Student: The target is the protein component of ribonuclease P, the enzyme that trims precursor tRNA, from a Patescibacteria bacterium.

Target sequence: MLPKKNRISRALFPLIITNNQTNHSLNMYMRVARLYSDETKNNTEESRFSFVIPKKAVKKAVSRNKLQREGYNIIQKNLTNIKQGYLIGFFFKKNISNISKAEIENEIIFLLNKARLFKLTQSSLGFRPPNHLEVKPPSGEITK

Starting minibinder: SKEAIERAIADLKDNIDQLQDMLDYFQEHAGEEHNQENIKLAKIVIREISETIAMLEELKRAL

Modelled complex:
């Protein structure tokens, strides 16, 4: 389980609110900000993560908590490979109740790779994103 | 060009949709520490982006 020190506190959410560095996947989007303006401090601080699952995505609170725990576990598995000094918020889109754990993991890894948040590129690990993870900006309908 | 303005408007509208998701989330947890401040900030940013969209739509019409 990801330690509390690696989670975004409510006091840090203004940095996510004011920064529009966003990447999209089919079922999620990810907003990214720098943790500090001082890059020396960023170089010594592990990144912090949040998983936001709104009621419109998943109605039952127990199910939302389970998805959040799954998200944190995926981050914990990858934490040593993720760049330091970032705030990284994952947001679940509407109607994801039939998504598998493997699909969530693939989307998280796709988003982190697309934002260049891994210390090593995912291409050096032989990973290729599935075609369904390629998503247009949400001003239009998502296409295949 | 008109196409560049259209892309900028689309990106700004996407940011508003995301900020609305955050606003909804904070309002579900309104009694939690800092969430009243986060609600106020999200509303301010949405208003600023909406004003920018209005200006860009005017510019597009002038072309």
């Amino acid at each position: 389980m990801l330690p509390k020190k690696n989670r975004i506190s409510r006091a840090l959410f203004p940095l996510i609110i004011t920064n529009n560095q966003t990447n999209h996947s089919l079922n999620m989007y990810m907003r990214v900000a720098r943790l500090y303006s001082d890059e020396t401090k960023n170089n010594t601080e592990e990144s912090r993560f949040s998983f936001v699952i709104p009621k419109k995505a998943v109605k039952k609170a127990v199910s939302r908590n389970k998805l959040q725990r799954e998200g944190y576990n995926i981050i914990q598995k990858n934490l040593t490979n993720i760049k330091q000094g970032y705030l990284i918020g994952f947001f679940f889109k509407k109607n994801i109740s039939n998504i598998s754990k493997a699909e969530i993991e693939n989307e998280i890894i796709f988003l982190l790779n697309k934002a260049r948040l891994f210390k090593l590129t995912q291409s050096s690990l032989g990973f290729r994103p599935p075609n369904h993870l390629e998503v247009k900006p949400p001003s239009g309908e998502i296409t295949k | 060009s008109k196409e560049a303005i259209e892309r900028a408007i689309a990106d700004l509208k996407d940011n508003i949709d995301q900020l609305q998701d955050m606003l909804d989330y904070f309002q579900e947890h309104a009694g939690e520490e800092h969430n009243q401040e986060n609600i106020k900030l999200a509303k301010i940013v949405i208003r600023e982006i909406s004003e920018t969209i209005a200006m860009l739509e005017e510019l597009k019409r002038a072309l």

Where does the binder sit?

Tutor: Its two helices and connecting loop cover a target helix bearing R10, F13 and I17, strands bearing H24, Y29, R31, V52 and F91, and a loop bearing K55 and K56. All structures and binding outcomes here are predictions, with no affinity measurements behind them.

Student: What does D14V/E32G/E33D/V45I do? D14 hydrogen-bonds to target H24, E32 and E33 engage target R10, and V45 grazes target I17 and T18.

Tutor: Predicted binding is greatly reduced. I45 rests against target I17 and T18, and N35 reaches target R10, but the hydrogen bonds from positions 14 and 33 and the E32 salt bridge vanish. Those losses probably outweigh the added packing.

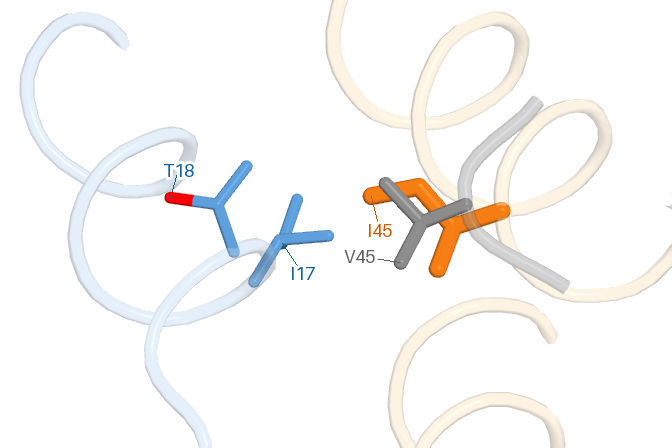
V45I beside target I17 and T18, with the old side chain gray, the new one orange and target residues blue. In every panel, a dashed line is a polar contact in that particular model; the text goes by what most predictions agree on, which may be fewer bonds.

Student: And A10E/D21P/F26V/L41E? A10 brushes target S139, D21 bonds to target Y29 and K56, and F26 and L41 cover the target helix around I17.

Tutor: It ranks far worse, with no reliable placement. Proline may disrupt the first helix, and glutamate at 41 brings charge to a greasy surface.

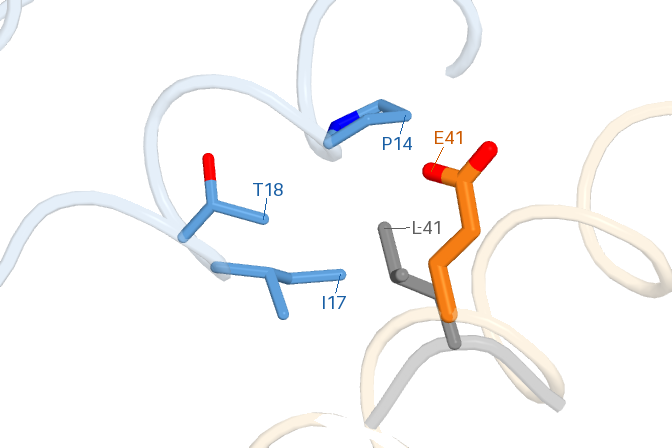
L41E overlaid on the parent pose, near target P14, I17 and T18.

Student: What about L19M/D21Y/E28L/E32L? The original residues contact target I17, Y29 and K56, K55, and R10, respectively.

Tutor: That is expected to hurt badly, and the binding position becomes uncertain. Removing three acids facing basic target residues plausibly spoils the charge match.

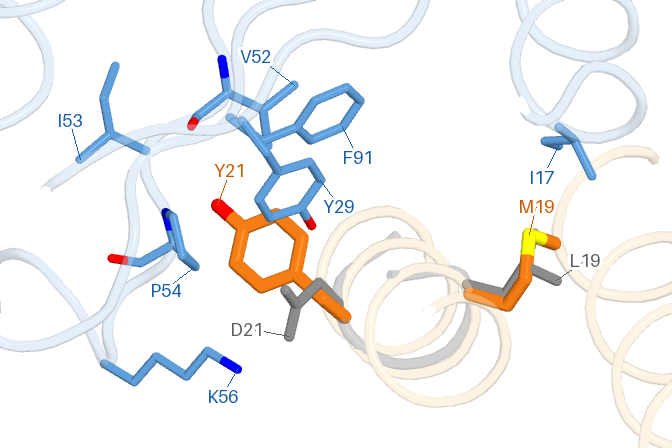
L19M/D21Y overlaid on the parent pose, near target I17, Y29 and K56.

Student: How does D14R/E33W/N38Y/L41Y fare? D14 bonds to target H24, E33 and N38 bond to the target R10 backbone, and L41 lies on target P14, I17 and T18.

Tutor: It ranks much worse and finds no dependable fit. Bulky rings may crowd the target helix, while arginine adds positive charge against a basic protein.

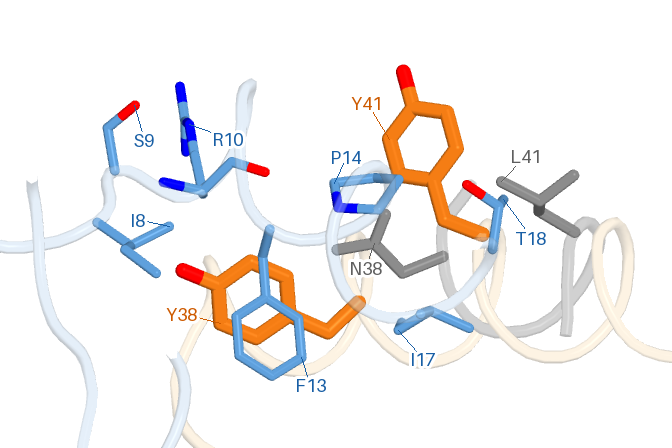
N38Y/L41Y beside target R10, P14, I17 and T18.

Student: What if D14V comes alone, replacing that partner of target H24?

Tutor: It is predicted to be very harmful, leaving no trustworthy complex. Valine's side chain cannot hydrogen-bond, so the link to target H24 seems important. This change could suffice to explain the opening round.

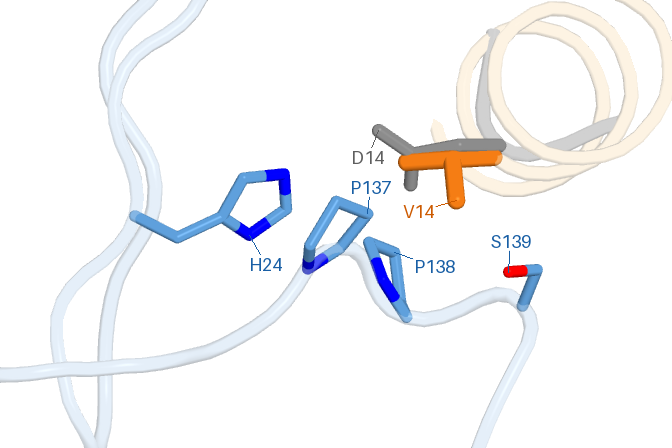
D14V overlaid on the parent pose, near target H24 and P138.

Student: And Y25W, where the first helix's tyrosine leans on target V52?

Tutor: Predicted binding is improved, and this becomes the parent sequence. W25 keeps target V52 and adds target R10 and F13, while binder D24 gains a salt bridge to target K56. The broader ring probably bridges the target's helix and strand.

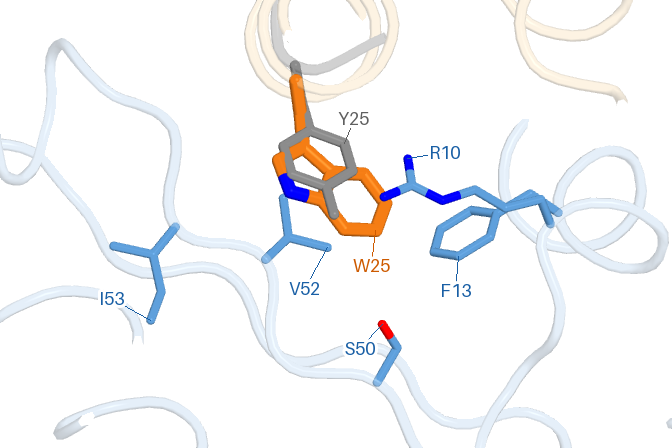
Y25W among target R10, F13 and V52.

Student: Building on Y25W, what does M22Q/E32H/E33F/N35D do? M22 nestles among target I16, I17, R31 and F91; the others sit by target R10.

Tutor: It ranks far worse, without a convincing arrangement. Likely costs are a polar amide in a hydrophobic pocket and the loss of E32's charge.

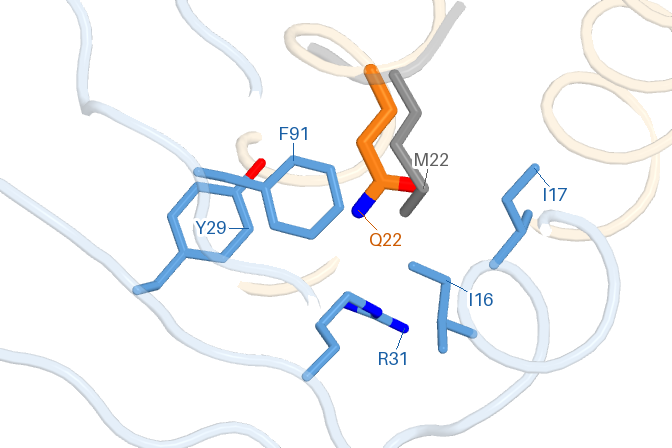
M22Q among target I16, I17, R31 and F91.

Student: How about M22L, in that same pocket?

Tutor: Predicted binding is essentially unchanged, so the parent sequence stays. Leucine keeps target I17 and F91, trading target I16 and R31 for F13 and V52. Binder V45 gains target I17, while L41 loses target T18. Similar size and greasiness probably make it an even exchange.

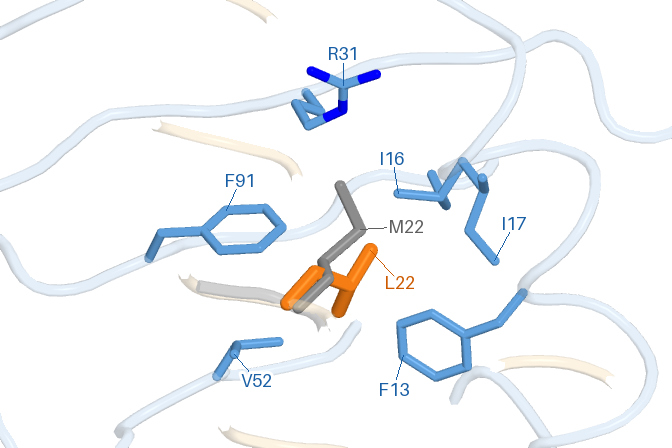
M22L among target F13, I17, V52 and F91.

Student: And Q18N/M22F/N38V/L41K? Q18 hydrogen-bonds to target T22 and R31, M22 fills its pocket, and N38 and L41 meet the target helix.

Tutor: Predicted binding is sharply reduced, and no placement is credible. Asparagine may fall short, phenylalanine may crowd, valine cannot bond as N38 does, and lysine suits hydrophobic packing poorly. This round cannot separate them.

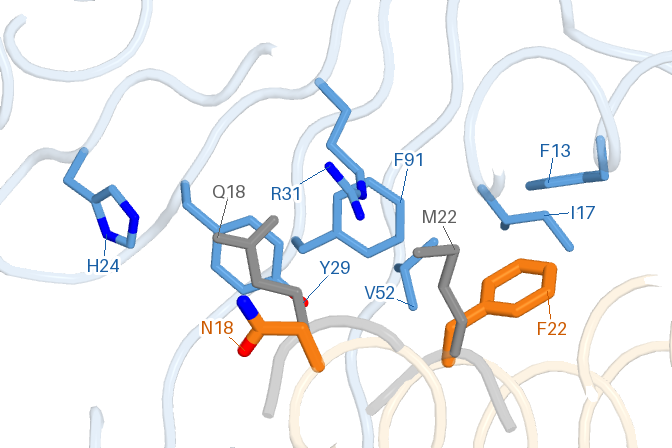
Q18N/M22F near target I17, Y29, R31 and F91.

Student: What happens with A10L/D24W/H34F/L41V? A10 has no lasting contact, D24 pairs with target K56, H34 lies against target R10 and A11, and L41 covers target P14, I17 and T18.

Tutor: The set is expected to hurt greatly, with its position unresolved. Tryptophan cannot form D24's salt bridge, and valine may lack L41's reach.

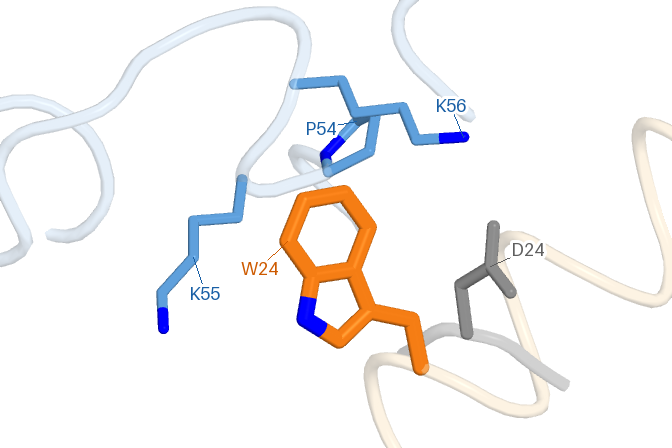
D24W beside target P54, K55 and K56.

Student: What of M22Y alone, where methionine meets target I16, I17, R31 and F91?

Tutor: It ranks far worse and yields no reliable complex. Since leucine is tolerated, the pocket probably objects to tyrosine's rigid bulk or its hydroxyl.

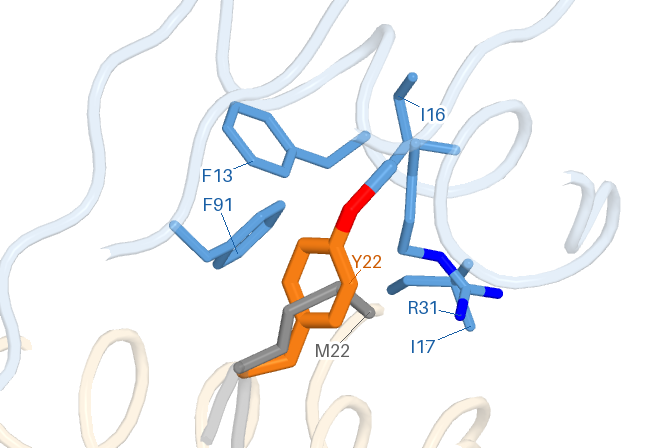
M22Y among target F13, I17, R31 and F91.

Student: And A42T, in the second helix, where alanine just brushes target I17?

Tutor: It is predicted to be harmless but no gain, and is not kept. Threonine also only brushes target I17, so this position seems peripheral.

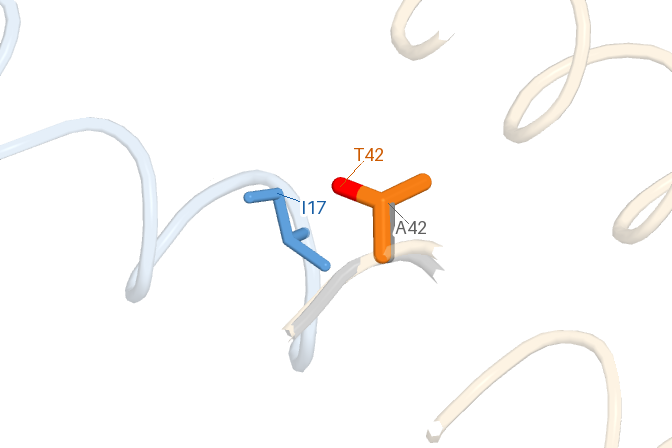
A42T beside target I17.

Student: How does D11G/Q18H/L19M/E33H do? D11 has no stable partner, Q18 bonds to target T22 and R31, L19 contacts target I17, and E33 grazes target R10.

Tutor: Predicted binding is heavily reduced, with no clear fit. Glycine may loosen the helix, and histidine may not reproduce glutamine's hydrogen bonds.

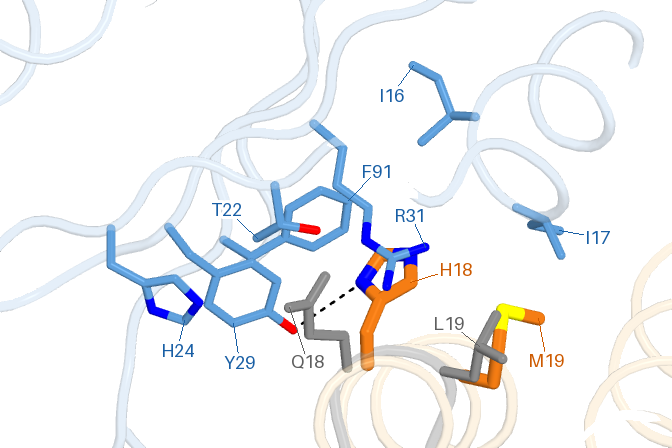
Q18H/L19M near target I17, T22, Y29 and R31.

Student: What about L19Y/F26I/E32Q/H34Y? L19 and F26 share target I17, F26 also meets target F13, and E32 and H34 flank target R10.

Tutor: It ranks much worse, and its placement is uncertain. Glutamine cannot make the salt bridge, and the other changes may disturb the fit along the target helix.

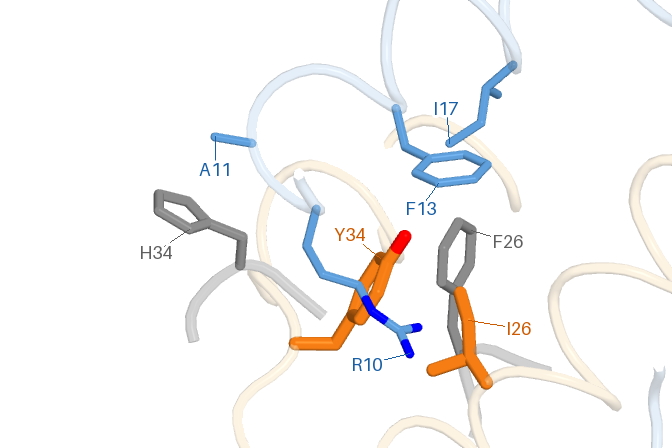
F26I/H34Y overlaid on the parent pose, near target R10, A11, F13 and I17.

Student: And H29R/A42T/I44K/I49T? H29 in the loop skims target R10, A42 skims target I17, and neither isoleucine contacts the target consistently.

Tutor: This is expected to help, and all four changes enter the parent sequence. The contacts don't explain it: R29 puts like charge near target R10, T42 remains marginal, and K44 and T49 have no steady partners. A42T alone is neutral, and the others are never isolated.

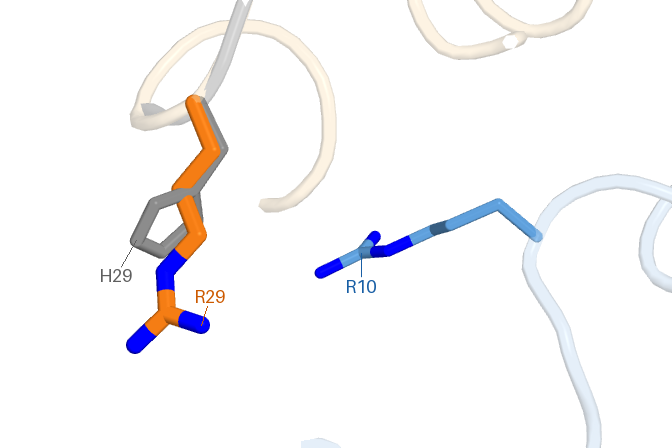
H29R beside target R10.

Student: What does M22L do in this background, where methionine contacts target I17, R31 and F91?

Tutor: It ranks about the same, so methionine stays. Leucine again meets target F13, I17, V52 and F91, suggesting that either side chain fills the pocket adequately.

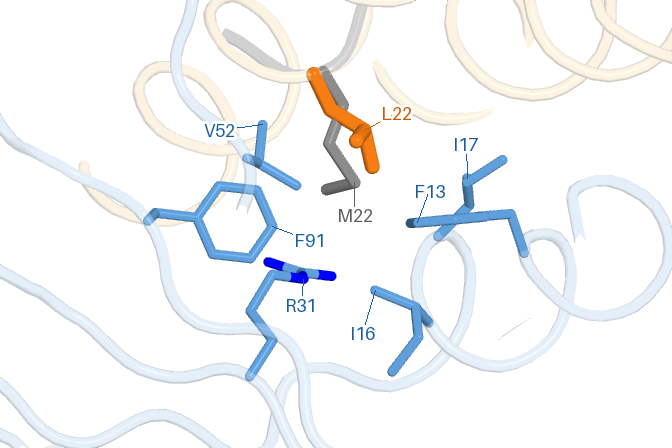
M22L among target F13, I17, V52 and F91.

Student: And D11A/D14E/W25F/N35D? D11 has no regular contact, D14 bonds to target H24, W25 spans target R10, F13 and V52, and N35 rests on target R10.

Tutor: It ranks worse and is not kept. E14 preserves the hydrogen bond and D35 gains a salt bridge to target R10, but F25 misses that arginine and binder D24 loses target K56. The smaller ring may be responsible, though it is not tested alone.

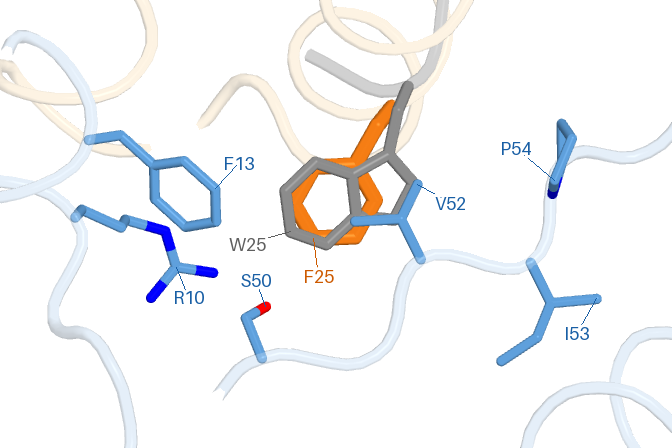
W25F near target R10, F13 and V52.

Student: Which design comes out best?

Tutor: The one carrying Y25W/H29R/A42T/I44K/I49T, which ranks better than the start and has a confidently predicted interface.

Its sequence: SKEAIERAIADLKDNIDQLQDMLDWFQERAGEEHNQENIKLTKKVIRETSETIAMLEELKRAL

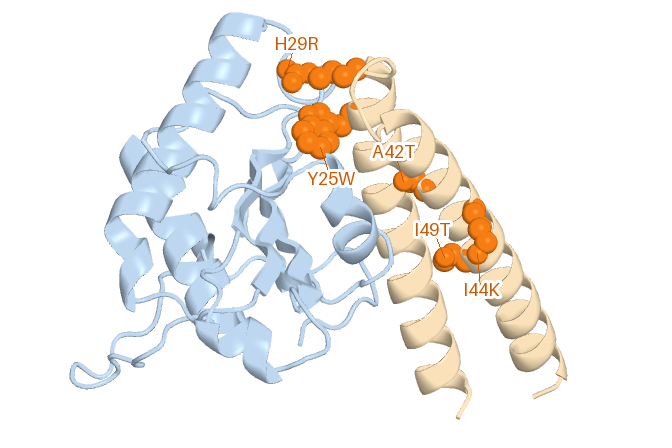
The final complex, with the target pale blue, the binder pale orange and side chains that differ from the start as orange spheres.

Student: So what does this target want?

Tutor: The predictions favor a hydrophobic center with polar partners around it. Single changes give the firmest lessons: tryptophan at binder position 25 to span target R10, F13 and V52, methionine or leucine at 22 against target I17 and F91, and a hydrogen-bonding residue such as aspartate at 14 for target H24.

Contacts and combined changes suggest, less firmly, keeping hydrophobic L19, F26 and L41 around target I17, along with H34 against target R10 and A11. They also favor Q18 for bonding to target T22 and R31, D21 for target Y29, N38 for the target R10 backbone, and acidic D24 and E32 opposite target K56 and R10.

The predictions argue against valine at 14 and tyrosine at 22 and, more tentatively, against stripping those acids, putting charge at 41, or introducing proline or glycine into the first helix.